Student: A tryptophan sits between an asparagine and an aspartate at this target's binding site, so an aromatic surface lies right beside hydrogen-bonding groups. The target is a DUF4274 domain-containing protein from Gammaproteobacteria.

Its sequence is: MTLFIHVPRDATPETLWHMCLDYNWDDGFAFPQAIADHPNCDLAVALELFWLSNAISIYLGEVSNGAYNADWRCFCSSITQRILSGHYVQGATSFQVPLTKVQIYKYRKLGVPSLLLGGSWSV

The starting 68-residue minibinder is: MTPEERELFERLADRLVDEAPERFRGRSFASIRKEFERIAREHGVEDARISFAAAQRIQARLDREAAR

The two are predicted to dock like this:
Amino acid sequence: MTLFIHVPRDATPETLWHMCLDYNWDDGFAFPQAIADHPNCDLAVALELFWLSNAISIYLGEVSNGAYNADWRCFCSSITQRILSGHYVQGATSFQVPLTKVQIYKYRKLGVPSLLLGGSWSV
Amino acid sequence: MTPEERELFERLADRLVDEAPERFRGRSFASIRKEFERIAREHGVEDARISFAAAQRIQARLDREAAR
């Protein structure tokens, strides 16, 4: 059995985090959605999903609309809405946003909520 | 990153798309990022912030191509 075939109902946030990192996203969004829907998916895992999918580009309106990317746009809009509405709780794991301080500043100036930018303040 | 390092990786990303777009076309963002990270390691650089920005640049170019 591999972790990528299904998501165990008792998977910890750390296990979910490893699963989203190891997954080949070329295989579609059903598996990432299962992680996002998992009762143990915490804020750190949800943020990892947000950044792994490049949902920031969709949030900022920087992506074309078409049938060819509809599944991607749908996943990203859903995870973004859930994060911003407080669906996910902060757990023991932390998230490191893959951005420099300059990039974080630019996103904040564009109106990106700090919640999406995580706790990557150390540098 | 320094402006010089960022410019270098933007040029590398642009060159890869110009010369071998099939390595990235049809791939998820996460796969594009992993492919660029592998190439960047061959150039002695392992910075997740650079690989993320390069992947965004690559995906944006391919998105414009697909929208034509």

How do they meet?

Tutor: The binder's second helix and the loop before it face that trio, Asn24, Trp25 and Asp26. Its third helix runs from the target's Pro98 and Leu99, past Asn54, to Tyr68. All structures and binding effects here are model predictions, and experiments might show something different.

Student: What happens with alanine in place of Ile50, in the binder's third helix?

Tutor: The mutant ranks higher and becomes the parent sequence. Neither side chain touches the target steadily. The binder's Asp63 gains a backbone hydrogen bond to the target's Tyr68, but that is far away, so the contacts offer no clear explanation.

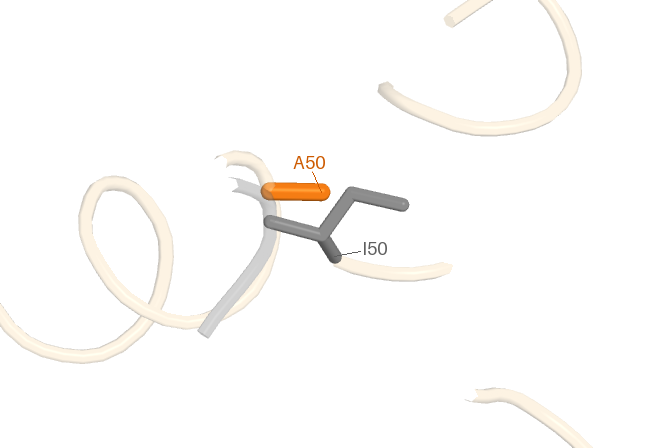
Alanine in place of Ile50, with no target residue near enough to draw; close-ups show old side chains gray, new ones orange and target residues blue. Throughout, dashed lines are the polar contacts of just the one model drawn; the text follows the consensus of the predictions, so the two can differ.

Student: And asparagine in place of Arg27, in the loop, with glutamine in place of Ala30, in the second helix?

Tutor: That pair is predicted to be very damaging, and no reliable pose emerges. In the parent, Arg27 forms a salt bridge with the target's Asp26, and Ala30 rests against its Trp25. Lost charge or added bulk could be responsible.

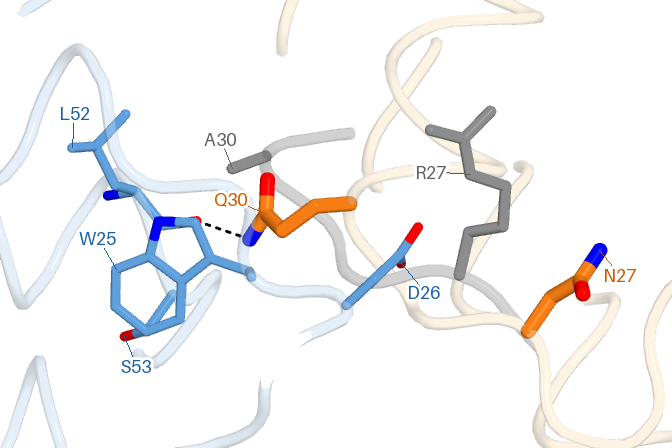
Asparagine in place of Arg27 and glutamine in place of Ala30, with the target's Trp25, Asp26, Leu52 and Ser53.

Student: How about leucine in place of Phe29, in the second helix, with glutamate in place of Gln59, in the third?

Tutor: It is much less likely to bind, by the model, which cannot place it with confidence. Phe29 lies against the target's Ser53 and Asn54, while Gln59 hydrogen-bonds to Asn54 and leans on Trp72. Leucine lacks the flat ring and glutamate cannot donate a hydrogen bond, so either may matter.

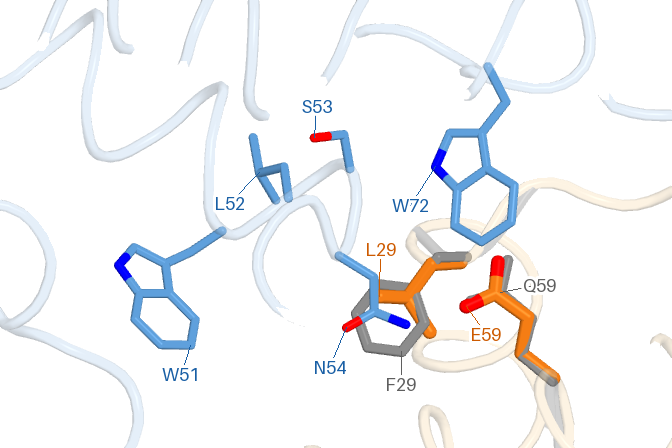
Leucine in place of Phe29 and glutamate in place of Gln59, laid onto the parent's pose near the target's Ser53, Asn54 and Trp72.

Student: What about just alanine in place of Gln59?

Tutor: This ranks lower. A methyl group reaches neither Asn54 nor Trp72 on the target, which suggests that glutamine's length and amide tip are useful here.

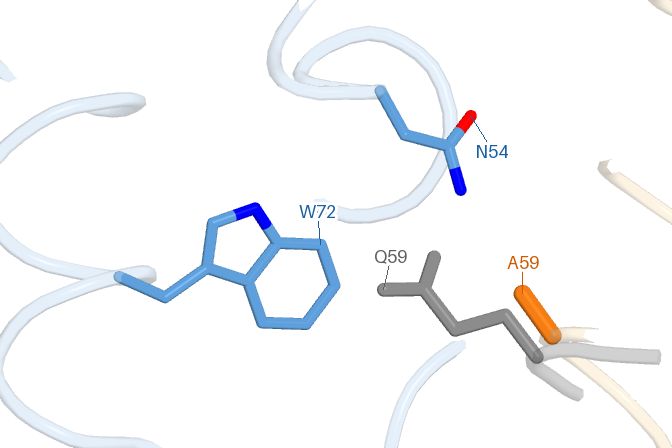
Alanine in place of Gln59, with the target's Asn54 and Trp72.

Student: Suppose we have asparagine in place of Arg27 and, in the third helix, valine in place of Arg49?

Tutor: The combination is computed to be highly unfavorable. Asn27 touches the target's Asp26 but cannot form a salt bridge. Arg49 stretches along the target's Pro98, Leu99 and Thr100, whereas the shorter valine reaches only the first two. Both positive charges go at once, so their effects cannot be separated.

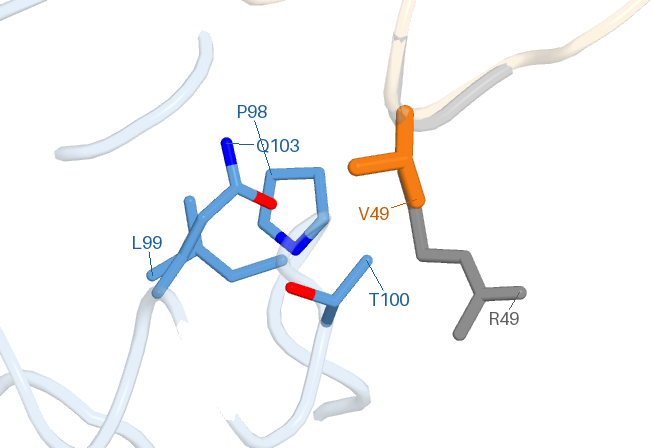
Valine in place of Arg49, with the target's Pro98, Leu99, Thr100 and Gln103.

Student: And threonine in place of Ser28, in the loop, with histidine in place of Arg49?

Tutor: That is predicted to be harmful. Threonine keeps serine's hydrogen bonds to the target's Asp26 and its contact with Trp25, and also touches the target's Phe29. Histidine covers the same three residues as arginine. However, the binder's Ser31 loses its hydrogen bond to the target's Asn24, and the binder's Arg6 comes near the target's like-charged Lys106. Those indirect changes may account for the cost.

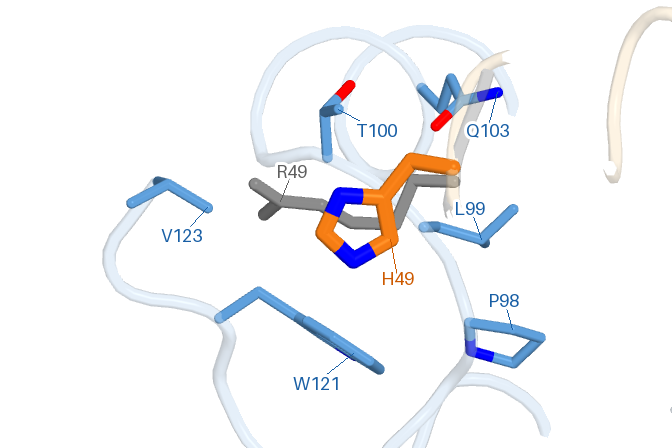
Histidine in place of Arg49, with target residues including Pro98, Leu99 and Thr100.

Student: What comes of isoleucine in place of Lys34, in the second helix, with threonine in place of Asp63, in the third?

Tutor: The mutant ranks far lower. Where lysine only grazes the target's Leu21 and Tyr23, isoleucine packs against Leu21 and Leu52. But threonine keeps none of aspartate's hydrogen bonds to the target's Ser64 and Tyr68. The pose shifts, and the binder's Gln56, Gln59 and Ala66 each lose a contact. The new hydrophobic packing apparently cannot compensate for a loosened third helix.

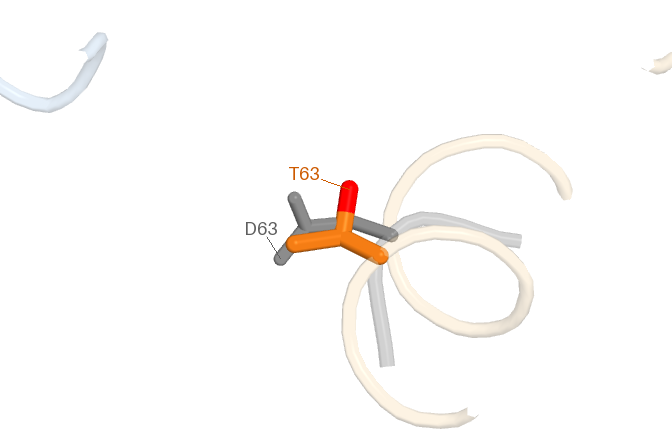
Threonine in place of Asp63, with the old binder laid onto the new pose and no target residue near enough to draw.

Student: Take methionine in place of Phe52 and tryptophan in place of Ala66, both in the third helix.

Tutor: Together they are predicted to be strongly harmful. Phe52 sits against the target's Trp51, Pro98 and Leu99, a hydrophobic patch well suited to an aromatic ring, and methionine loses Leu99. Trp66 meets only the target's Tyr68, as alanine does. Poorer packing at 52 is a plausible cause, though the bulky tryptophan could contribute.

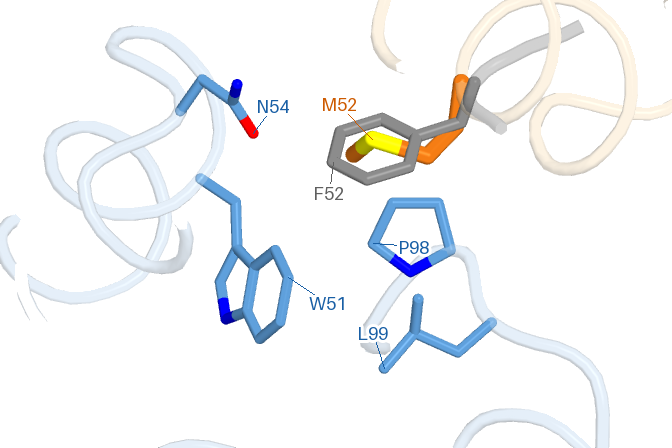
Methionine in place of Phe52, with the target's Trp51, Asn54, Pro98 and Leu99.

Student: And methionine in place of Arg27, with alanine in place of Phe52?

Tutor: Binding is far less likely, by the model, and the pose is uncertain. Methionine has no charge to pair with the target's Asp26, and alanine is probably too small to cover the patch around Trp51.

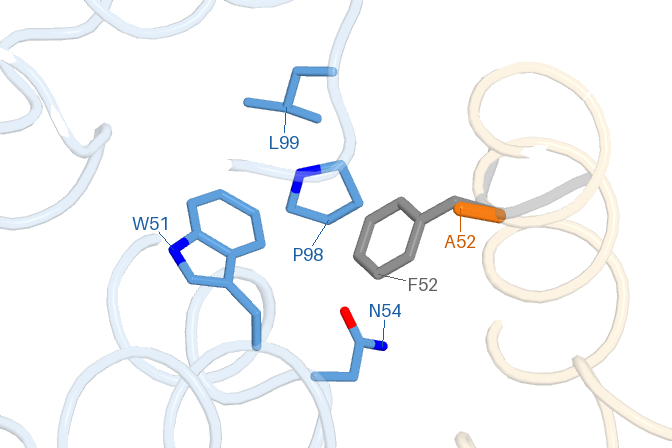
Alanine in place of Phe52, laid onto the parent's pose near the target's Trp51, Pro98 and Leu99.

Student: What about asparagine in place of Ser31, in the second helix, with valine in place of Phe52?

Tutor: This is computed to be very unfavorable. Asn31 keeps serine's hydrogen bonds to the target's Asn24 and Asp26 and adds one to the Trp25 backbone. The binder's Ala30 gains contacts with the target's Leu52, and its Arg33 pairs with the target's Glu48. Valine still touches phenylalanine's three partners, but the binder's Arg49 comes away from Pro98, Leu99 and Thr100. Perhaps the ring helps seat that stretch of helix, although Phe52 never changes alone in these mutants.

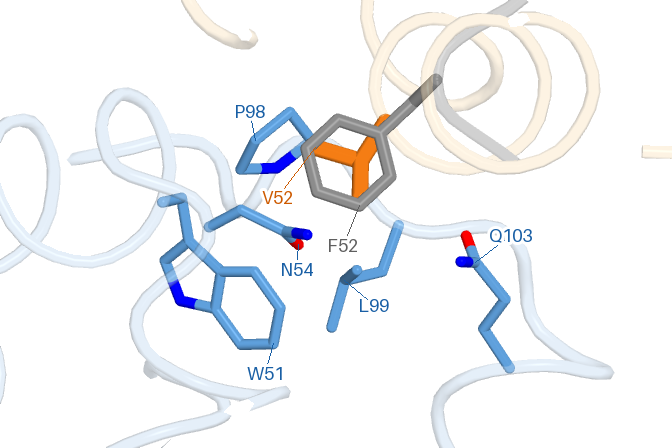
Valine in place of Phe52, with target residues including Trp51, Pro98 and Leu99.

Student: How does glutamate in place of Asp63 fare?

Tutor: It is predicted to be tolerated, ranking about level with the parent, which stays as it is. The longer acid gives up the target's Val63 and Ser64, but hydrogen-bonds to Tyr68 and Asn69 and lies against Trp72. This region seems to offer a carboxylate more than one set of partners.

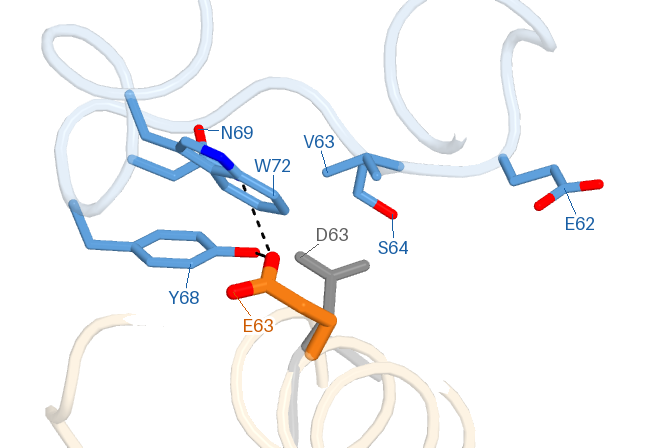
Glutamate in place of Asp63, with target residues including Ser64, Tyr68, Asn69 and Trp72.

Student: And lysine in place of Arg27?

Tutor: That is predicted to be harmless, with no gain, so arginine stays. Lysine only brushes the target's Asp26, while the binder's Ser28 packs closer to it. The salt bridge itself therefore looks dispensable. A nearby positive charge may be enough, though the uncharged replacements all come paired with other changes.

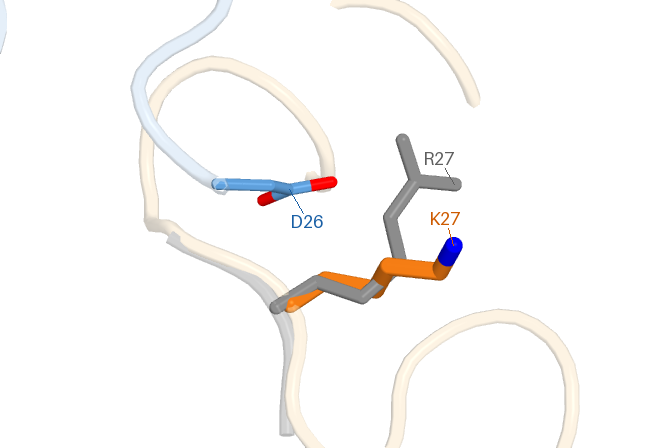
Lysine in place of Arg27, with the target's Asp26.

Student: What does threonine in place of Gln56 do, in the third helix?

Tutor: It ranks much lower. Glutamine bridges the target's Asn54 and Tyr107 through hydrogen bonds, whereas threonine hardly reaches Asn54. The binder's Asp63 also loses a hydrogen bond to the target's Ser64. Being polar is apparently insufficient without the length to span the gap.

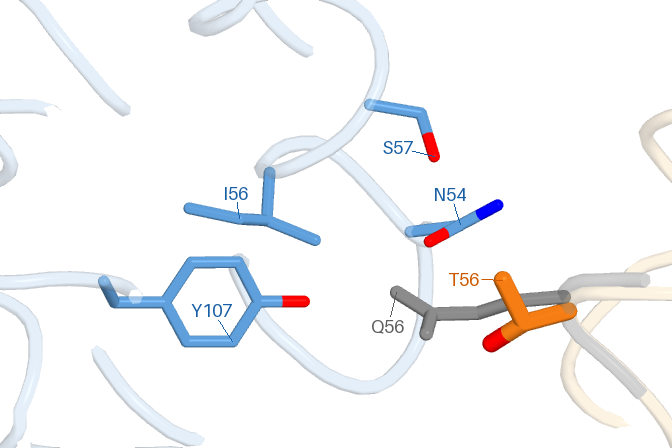
Threonine in place of Gln56, with the target's Asn54, Ile56, Ser57 and Tyr107.

Student: And leucine in place of Ala30?

Tutor: The replacement is predicted to be severely damaging, leaving no dependable pose. Leucine might seem a natural partner for the target's Trp25, but alanine already touches that ring, and there is probably no room for more. Crowding would also fit the earlier mutant with glutamine here.

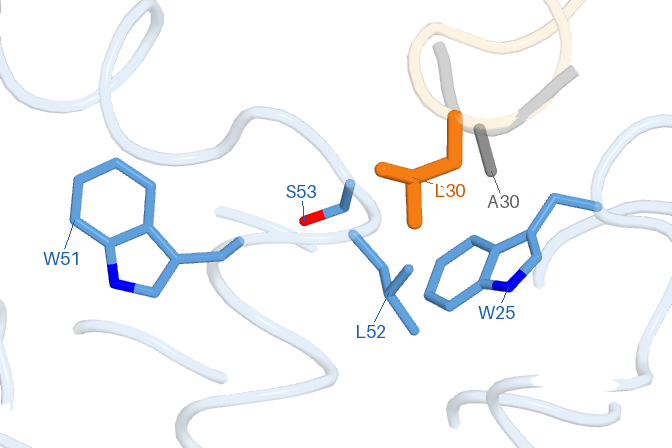
Leucine in place of Ala30, laid onto the parent's pose near the target's Trp25, Trp51, Leu52 and Ser53.

Student: Consider leucine in place of Phe29 with asparagine in place of Asp63.

Tutor: By the model, this mutant is much less likely to bind, and it has no settled pose. It removes both the ring beside the target's Ser53 and Asn54 and the charge beside Ser64 and Tyr68. Both mutants with Leu29 fare badly, which casts suspicion on it, but neither isolates it.

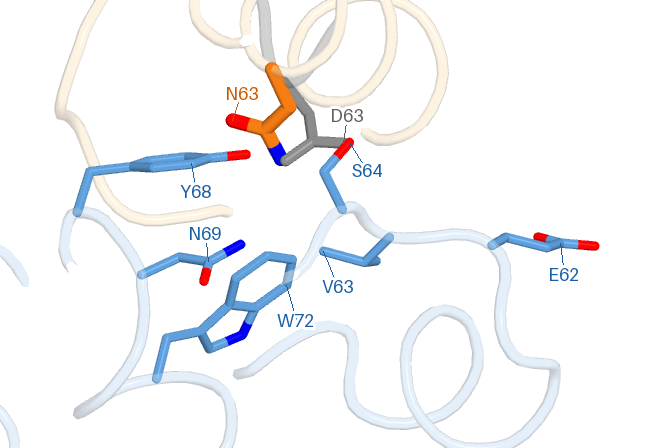
Asparagine in place of Asp63, laid onto the parent's pose near the target's Val63, Ser64 and Tyr68.

Student: What about isoleucine in place of Val17 and arginine in place of Glu22, both in the first helix?

Tutor: The pair is predicted to be helpful, and this becomes the parent sequence. Neither position contacts the target steadily, before or after. Elsewhere, the binder's Ser28 and Arg49 gain hydrogen bonds to the backbones of the target's Asp26 and Leu99, respectively, while Asp63 loses its backbone bond to Tyr68. The effect is presumably indirect, perhaps through the binder's fold or overall charge, and neither replacement can take sole credit.

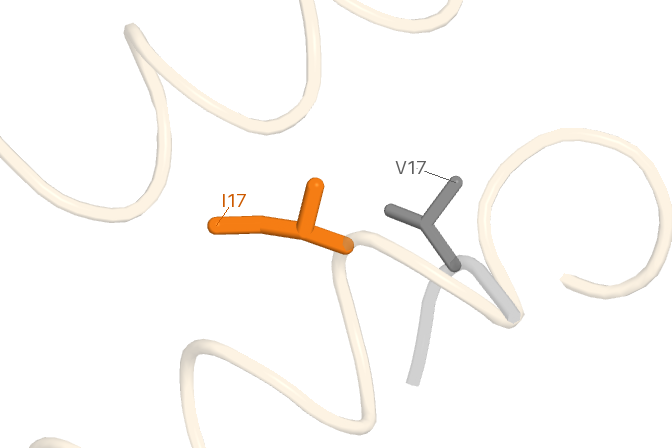
Isoleucine in place of Val17, with no target residue near enough to draw.

Student: And asparagine in place of Ser28, with serine in place of Gln59?

Tutor: It ranks lower than that parent. Asn28 still touches the target's Trp25 and Asp26, but of the hydrogen bonds to Asp26 it keeps only the one from its own backbone. Ser59 scarcely reaches the target's Asn54 and Trp72, echoing alanine there, and the binder's Phe29 slips off the target's Ser53. Both replacements may contribute.

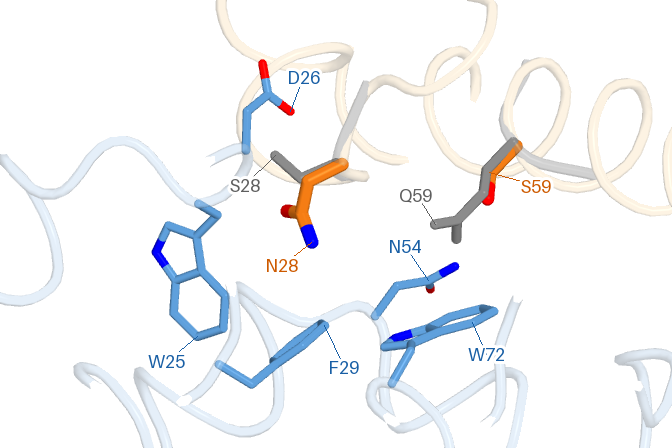
Asparagine in place of Ser28 and serine in place of Gln59, with the target's Trp25, Asp26, Phe29, Asn54 and Trp72.

Student: Which design is best overall?

Tutor: The one with alanine in place of Ile50, isoleucine in place of Val17 and arginine in place of Glu22. It ranks far higher than the start, and its predicted interface is confident.

Its sequence is: MTPEERELFERLADRLIDEAPRRFRGRSFASIRKEFERIAREHGVEDARASFAAAQRIQARLDREAAR

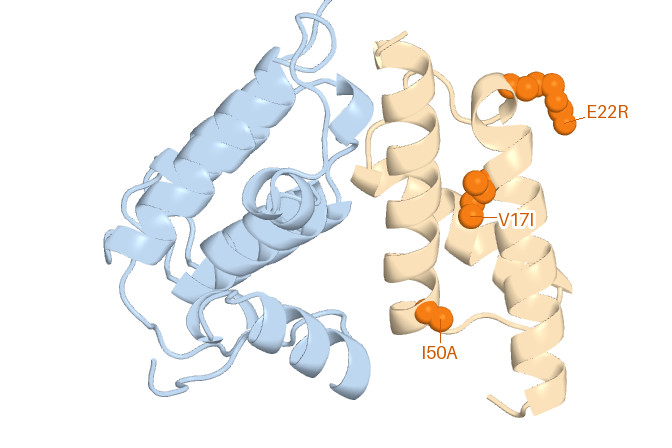
The whole final complex, with the target pale blue, the binder pale orange and side chains that differ from the start as orange spheres.

Student: So what does this target want from a binder?

Tutor: The predictions favor keeping the starting contact residues, with the gains coming from positions that do not touch the target. The clearest preferences are a small residue at binder position 30, against the target's Trp25, and long amides at 56 and 59, which share the target's Asn54 and reach Tyr107 and Trp72, respectively. Either acid serves at 63, near the target's Tyr68, and either arginine or lysine at 27, near its Asp26.

Paired replacements give weaker support for phenylalanines at 29 and 52, serines at 28 and 31 to hydrogen-bond with the target's Asp26, and arginine at 49 along its Pro98 to Thr100 loop. The predictions argue against adding bulk at 30 or shortening either glutamine and, more tentatively, against giving up either ring or the charges at 27 and 63.